# Minibinder design against a Nonlabens ponticola protein

The target is the NADH:ubiquinone oxidoreductase intermediate-associated protein 30 domain-containing protein from Nonlabens ponticola: MILPLDFRNYKITPIEILFEENQREFEWTAITDKIAGGLSKADLIQHEEYLEMSGHIKKSGILRWAALRSKRKIQDLSNYNFIEIRLRTDGQPFEFQMEYKEGWQDEKLSVTIDLVKDHWTTWHVDMDDLKLFNMQEGYMTRRPKDEFKETILRYNFLHLRDESSDFKLDIEYIKFH

The starting design is a 64-residue minibinder: MTKEEFKAALKALEKELKKLKKKIKKGGPNSIADKKLIYIAYGMIDLLEANPEFPDILDEFLKQ

A model of the two together, with the target as the first chain:
């Protein structure tokens, strides 16, 4: 072997996005269908150990959604394969999305999260199991090029509901392994 | 971005939103079409966040 070094010095440390009050480095915004003329409301509430997004989705025709969205911040996740999220939900399904291209029309990675109500759960997914969706094609069967992990730009938690309902999402962390 | 470029970008997004709303009414809604509508909304938010000096223009756009 040509490597002169102990591999322990090159071990990949997990990347963490922490949501606890004193360690939260990402900026998060609650957004709703109000930007498109809807009536939904969402608040962000910072707790000591987690961030809460909660509110009311009010159906107004086709407008019936709210989302927790990080401010664009480039991360290189090329050395990681798995996502771990510690969260507590309202029990209704919602979507976790990762953006790796800058355009709103561009493909985003997505996966549905559907958990037991009101229980802190450590949820896991293989990044290769996320599905691609874009404006022109909808869901796509192809996989993203391997380079997609080099430029992860944004995370979204999208709550799209069929009917009006209260909603709540509590997050402690996102970890990449 | 200039004010004129910002107005043009918002108009392009408004046009896409109107087209998709028409398509949903004609063919009936589904989760794919609803999600495309949300992507347009992401675009509007991105423009606003990048251009905080023009909030009045976005408000006028939403009144239409």
């Amino acid at each position: 072997m040509i490597l002169p070094l102990d591999f322990r010095n090159y071990k990949i440390t997990p990347i963490e996005i922490l949501f606890e009050e004193n360690q939260r480095e990402f900026e998060w915004t609650a957004i709703t269908d109000k930007i498109a003329g809807g009536l939904s409301k969402a608040d962000l509430i910072q707790h000591e150990e987690y961030l809460e997004m909660s509110g009311h989705i009010k159906k107004s025709g086709i407008l019936r959604w709210a989302a927790l969205r990080s401010k664009r911040k480039i991360q290189d996740l090329s050395n990681y394969n798995f996502i771990e999220i510690r969260l507590r939900t309202d029990g209704q399904p919602f979507e976790f999305q990762m953006e790796y291209k800058e355009g709103w029309q561009d493909e985003k990675l997505s996966v549905t999260i559907d958990l037991v109500k009101d229980h802190w759960t450590t949820w896991h997914v293989d990044m290769d199991d996320l599905k691609l969706f874009n404006m022109q094609e909808g869901y796509m069967t192809r996989r993203p090029k391997d380079e997609f992990k080099e430029t992860i730009l944004r995370y979204n938690f999208l709550h799209l509901r069929d009917e009006s309902s209260d909603f709540k999402l509590d997050i402690e962390y996102i970890k990449f392994h | 971005m200039t004010k004129e470029e910002f107005k043009a970008a918002l108009k392009a997004l408004e046009k896409e939103l109107k087209k998709l709303k028409k398509k949903i009414k004609k063919g009936g809604p589904n989760s794919i079409a609803d999600k495309k509508l949300i992507y347009i909304a992401y675009g509007m938010i991105d423009l606003l966040e990048a251009n905080p000096e023009f909030p009045d223009i976005l408000d006028e756009f939403l009144k239409q």

The site is a face of β-strands with neighboring loops and a short helical segment. It mixes hydrophobic target residues (I35, W65, W104, F133, M135) with charged ones (R64, R69, R72, E95, R154). The binder meets it mainly through helix 2, assisted by helices 1 and 3.

All structures and outcomes here are computed predictions, not measurements. Each candidate is compared with its parent, the best design so far.

## 1. K35Q and Y42L

On binder helix 2, K35 forms a salt bridge with target E95 and a hydrogen bond to Y139. Binder Y42 lies against target I31, R69, K108 and N156 and hydrogen-bonds to Q97. By the model's reckoning, this candidate is a far weaker binder than the parent. It has no reliable pose; lost polar interactions at either position could be responsible.

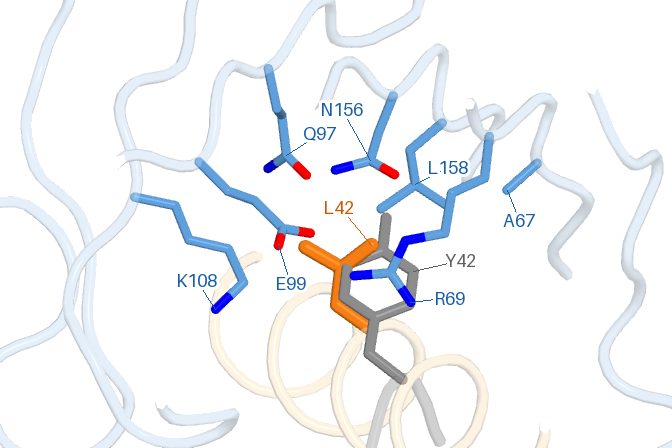
Y42L near target R69, Q97 and K108, with the old side chain gray, the new one orange and target residues blue. Throughout, dashed lines are the polar contacts of just the one model drawn; a bond that most other predictions lack is treated as absent in the text.

## 2. K36L

Binder K36, on helix 2, rests on target F133 and M135 and hydrogen-bonds to the M135 backbone. The thing to know about K36L is that it greatly weakens the predicted interaction. The binder's placement becomes uncertain, perhaps because leucine's side chain cannot make that hydrogen bond.

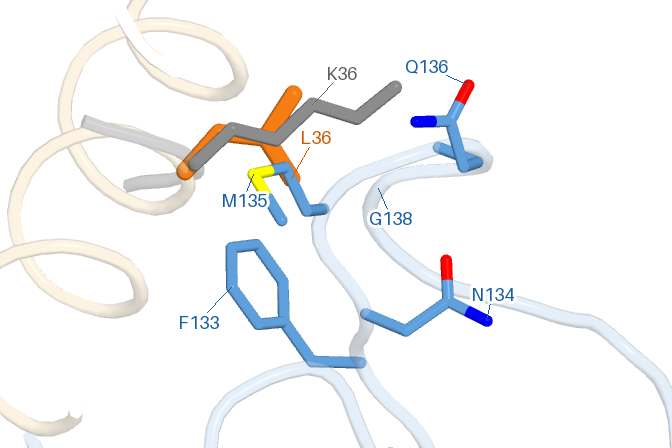
K36L beside target F133, M135 and Q136.

## 3. E16F and A41G

Binder E16, on helix 1, touches target W104, while A41, on helix 2, touches target W65. The modelled interaction between the target and this candidate suffers badly. No dependable pose emerges. Glycine may destabilize the helix and phenylalanine may crowd W104, but their effects cannot be separated.

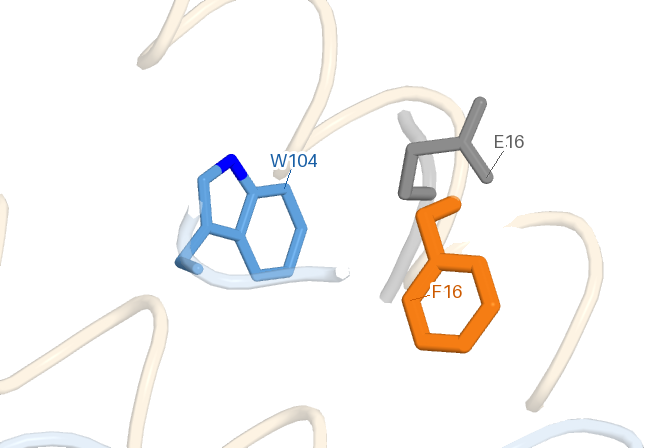
E16F beside target W104.

## 4. Y39H and Y42L

Binder Y39, on helix 2, contacts target K108 and F133 through M135, hydrogen-bonding to the F133 backbone. Binder Y42 bonds to target Q97. If the binder is given both mutations, it is expected to bind worse. The new contacts are unresolved, though smaller side chains probably fill the tyrosines' space poorly.

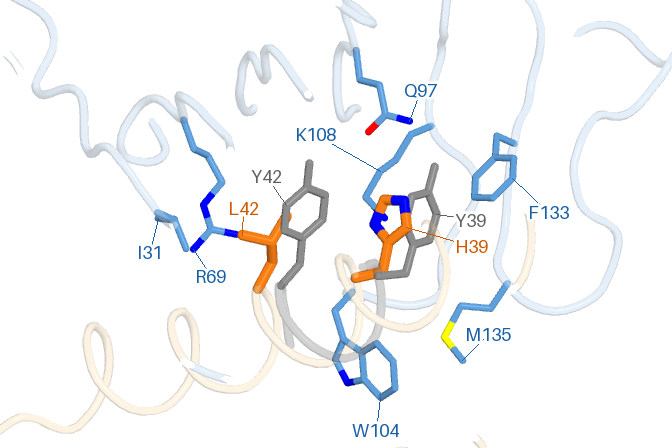
Y39H and Y42L among target R69, Q97, K108 and F133.

## 5. K36E

This mutation reverses the charge of the binder lysine that bonds to the target M135 backbone. For the binder carrying K36E, predicted association is disfavored relative to the parent. The pose is uncertain, but a charged glutamate cannot donate a hydrogen bond to a backbone carbonyl, which may explain the loss.

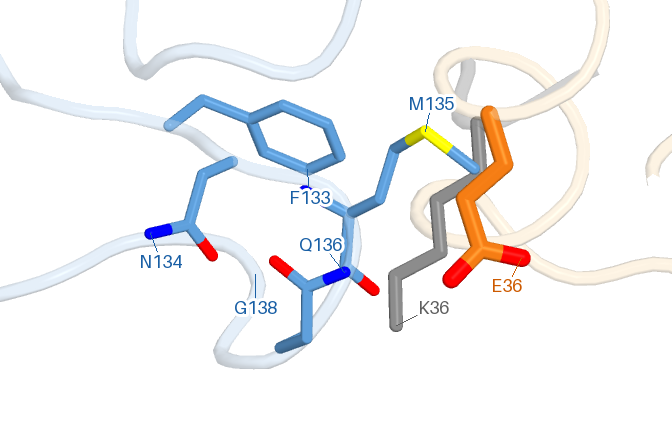
K36E near target F133, N134 and M135.

## 6. Y42Q

Glutamine replaces the binder ring that lies among target I31, R69, K108 and N156. With the parent as reference, computed affinity following Y42Q decreases sharply. The model cannot place the binder reliably. Since glutamine can still hydrogen-bond, the result suggests that tyrosine's reach and aromatic surface matter.

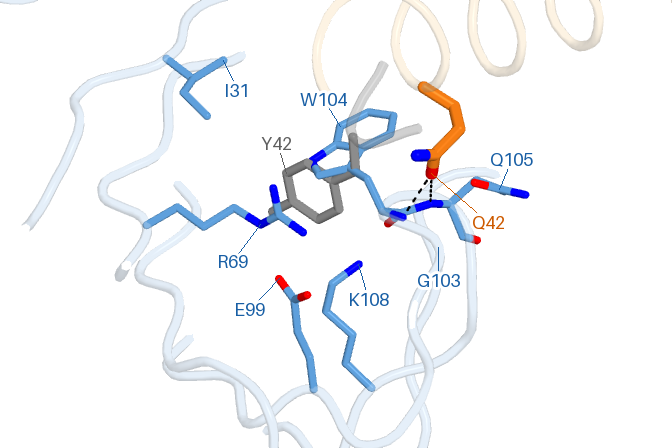
Y42Q with target I31, R69 and K108.

## 7. I38V and Y42Q

Binder I38, on helix 2, nestles against target W65, L158 and L160, a turn away from the tyrosine that bonds to target Q97. By the model's reckoning, this pair makes a much weaker binder. No trustworthy pose results. Y42Q alone already causes a large loss, so the cost of the shorter valine is unknown.

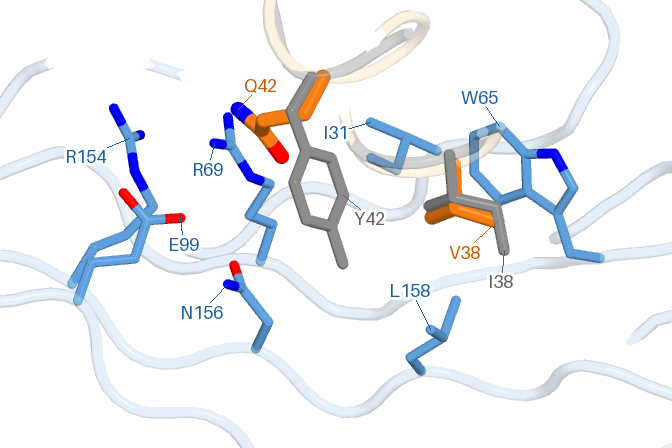
Y42Q and I38V laid onto the parent's pose, near target I31, W65, R69 and L158.

## 8. K36D and A41V

Binder K36 reaches the target M135 backbone, and binder A41 sits against target W65. The thing to know about this pair is that it severely weakens the modelled interaction. Its contacts cannot be assigned. Aspartate lacks a hydrogen-bond donor, and branched valine may fit poorly beside the tryptophan; either could contribute.

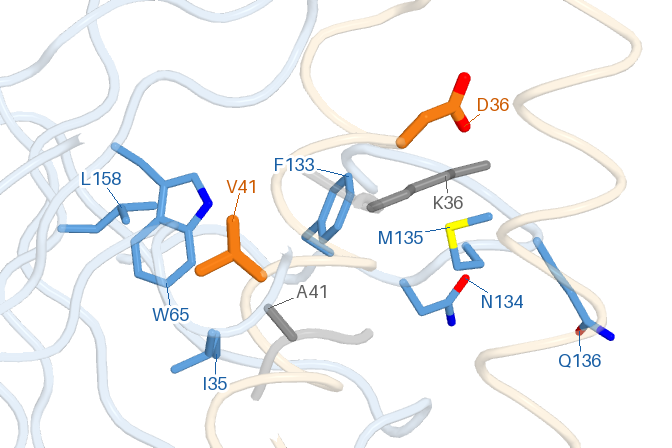
K36D and A41V with target W65, F133 and M135.

## 9. Y39Q and M44Q

Binder Y39 lies against target K108 and F133 through M135, while M44, further along helix 2, covers target I35. The predicted interaction between the target and this candidate suffers heavily. There is no clear pose, although both mutations plausibly give up useful nonpolar packing.

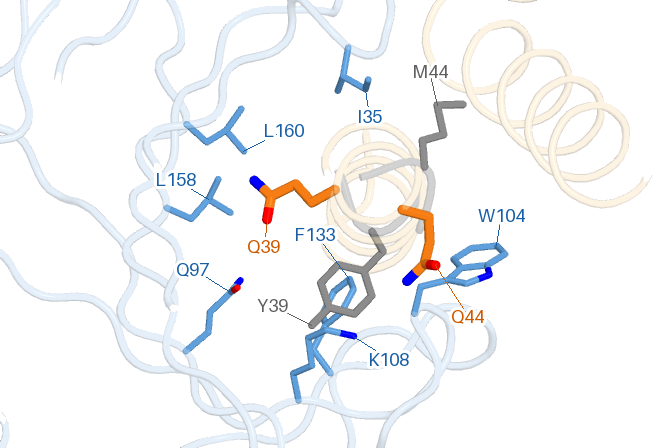
Y39Q and M44Q overlaid on the parent's pose, near target I35, K108 and F133.

## 10. Y39I

Here only binder Y39 changes, the residue that touches target K108 and bonds to the F133 backbone. Given Y39I, the binder is expected to bind the target worse. Isoleucine contacts target W104, F133 and M135, but loses the hydrogen bond and the contacts with K108 and N134. Hydrophobic packing alone seems an incomplete substitute for tyrosine. The starting design remains the parent.

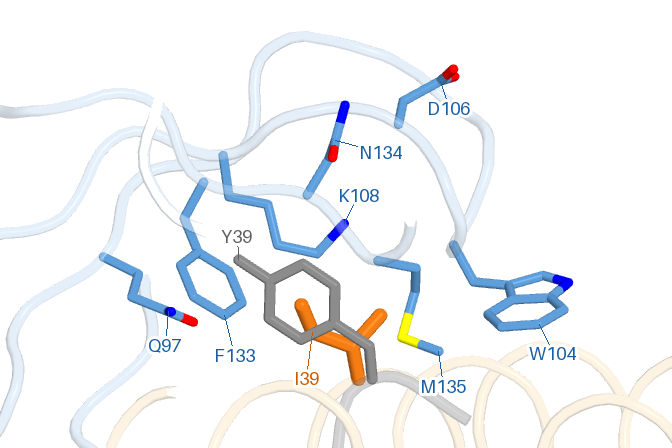
Y39I among target W104, K108, F133 and M135.

## 11. I24A and G43D

Binder I24, on helix 1, touches target I62, and G43, on helix 2, only grazes target W104. For the binder carrying both mutations, predicted association is favored over the parent, and this candidate becomes the new parent.

Binder A24 still touches target I62, and D43 now rests against target W104. Helix 1 exchanges contacts: its L13 and E16 leave W104, while its L17 and K21 engage target A36. Aspartate may help by filling space near the target's arginines, but neither mutation is tested alone.

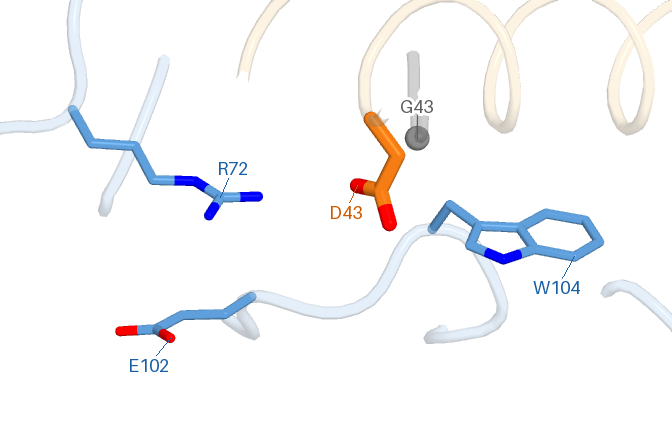
G43D near target R72, E102 and W104.

## 12. K36Q

In the new parent, binder K36 touches target W104 and M135 and bonds to the M135 backbone. Predicted affinity following K36Q increases greatly, and the mutation is carried forward.

Glutamine keeps the same contacts, so these alone do not explain the gain. Elsewhere, binder Y42 regains its hydrogen bond to target Q97, and binder P29 and D34 meet target I62. A neutral hydrogen-bond donor may suit position 36 best. That fits the losses with leucine, glutamate and aspartate, although those arise in an earlier parent.

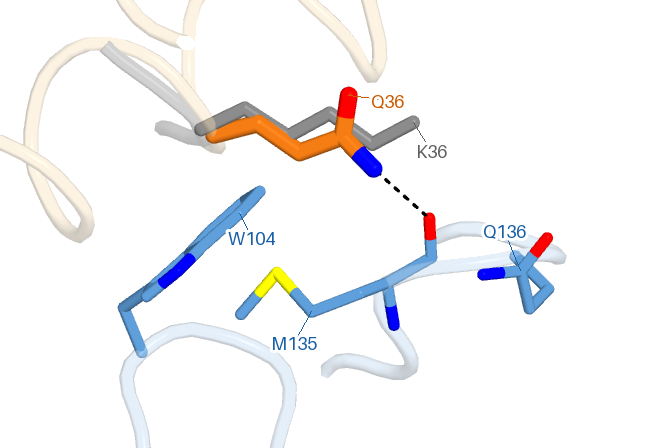
K36Q beside target W104, M135 and Q136.

## 13. K25R and E49K

Binder K25, on helix 1, has no consistent target contact, whereas E49, on helix 2, forms a salt bridge with target R69. By the model's reckoning, this candidate binds far more weakly than the parent. Its pose is unresolved. Placing a positive charge beside R69 is the likelier cause, though K25R cannot be excluded.

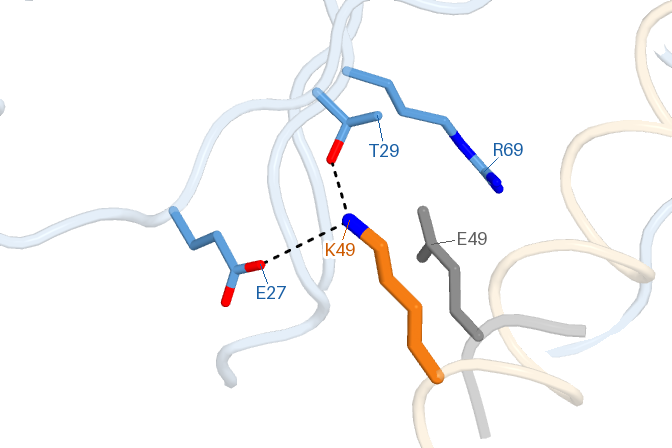
E49K near target E27, T29 and R69.

## 14. L17Y and I32E

Binder L17, on helix 1, touches target A36, and I32, on helix 2, touches target E137 and G138. The thing to know about this pair is that it greatly weakens the computed interaction. Without a reliable pose, the reasons are tentative: tyrosine may be too bulky, and glutamate may repel target E137.

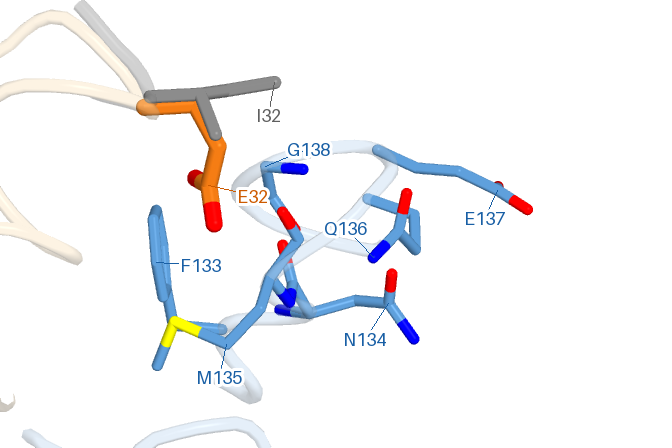
I32E laid onto the parent's pose, beside target M135, E137 and G138.

## 15. A41S and L62R

Binder A41 contacts target W65, while binder L62, on helix 3, only brushes target I35. The predicted interaction between the target and this candidate benefits, and both mutations pass into the parent.

Serine keeps the W65 contact, and arginine adds a hydrogen bond to the target I35 backbone. That bond is a plausible source of the gain, but the serine's share is not isolated.

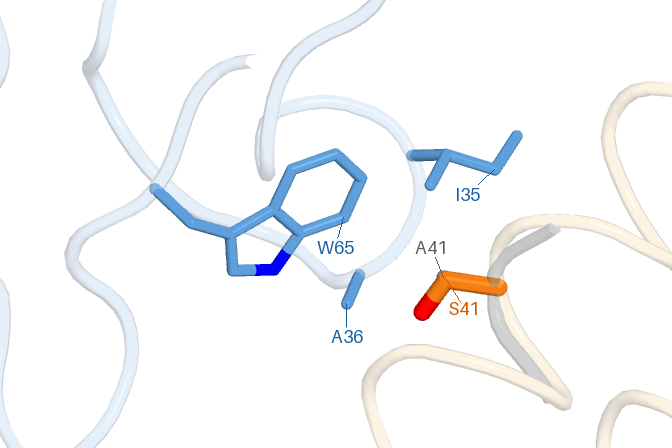
A41S with target I35, A36 and W65.

## 16. A24M and I45V

Binder A24 touches target I62, and I45, on helix 2, lies against target I31, I35 and R69. If the binder is given both mutations, it is expected to bind worse, so the parent stays.

Both positions keep their partners, but binder L20 loses target W104 and binder I38 loses target L160, while other contacts form. A subtle shift in fit is possible; the contacts give no clear explanation.

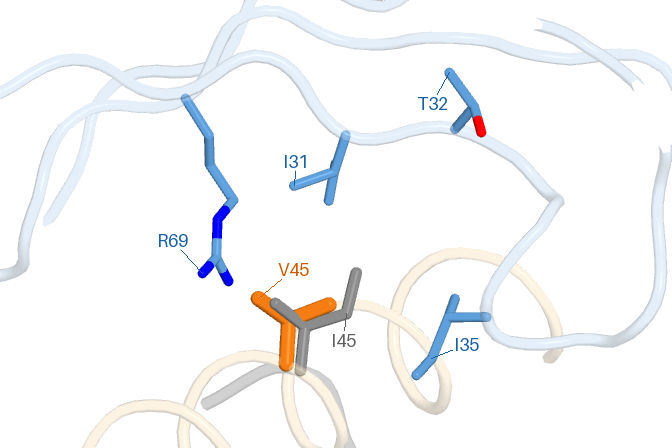
I45V among target I31, I35 and R69.

## 17. I32V and K35H

Binder I32 touches target M135, E137 and G138, while binder K35 pairs with target E95 and rests on F133. For the binder carrying both mutations, modelled association is disfavored relative to the parent.

Valine contacts target Q136 and E137. Histidine hydrogen-bonds to target Q97 and touches F133 and M135, but the E95 salt bridge disappears. The shorter, mostly neutral histidine may not compensate for that charge pair, though valine could also contribute.

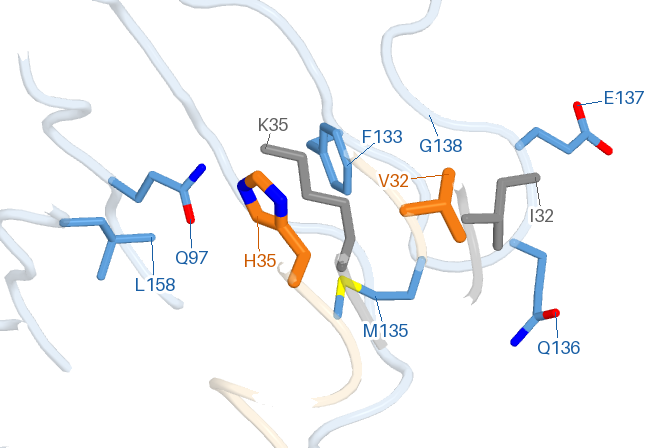
I32V and K35H near target Q97, F133, M135 and E137.

## The final design

The best design is candidate 15, which carries I24A, K36Q, A41S, G43D and L62R. It is predicted to bind far better than the starting design, with a confidently modelled interface.

Final sequence: MTKEEFKAALKALEKELKKLKKKAKKGGPNSIADKQLIYISYDMIDLLEANPEFPDILDEFRKQ

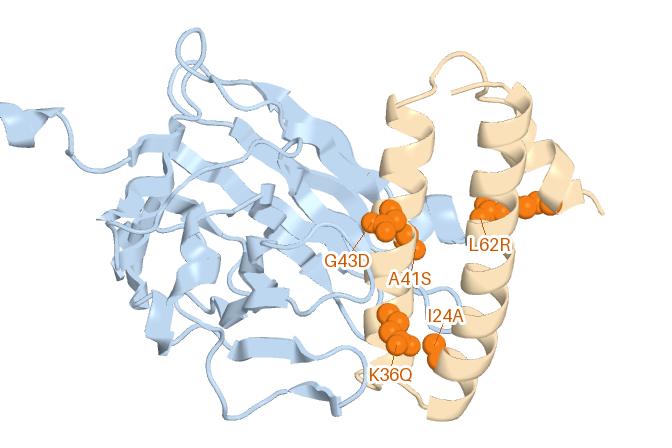
The whole final complex, with the target pale blue, the binder pale orange and side chains that differ from the start as orange spheres.

## What this target wants from a binder

The predictions favor an interface carried by binder helix 2, with tyrosines at 39 and 42 that combine broad packing with hydrogen bonds to target Q97. Around them, hydrophobic binder residues cover the site: I38 meets target W65, L158 and L160, I40 meets target W104, and M44 and I45 meet target I35. Binder position 36 does best with glutamine bonding to the target M135 backbone, and position 41 accommodates a small alanine or serine against target W65.

The favored design also matches the target's charges. Binder D34 pairs with target R64, binder D43, D46 and E49 face the patch of target R69, R72 and R154, and binder K35 pairs with target E95. From the flanking helices, binder K21 and R62 bond to the target backbone at A36 and I35. Several of these roles rest on modelled contacts or paired mutations only.

The predictions argue against shrinking either tyrosine or putting leucine or an acid at binder position 36. Less directly, they disfavor breaking the salt bridges at binder 35 and 49, placing an acid at 32, and using glycine or valine at 41.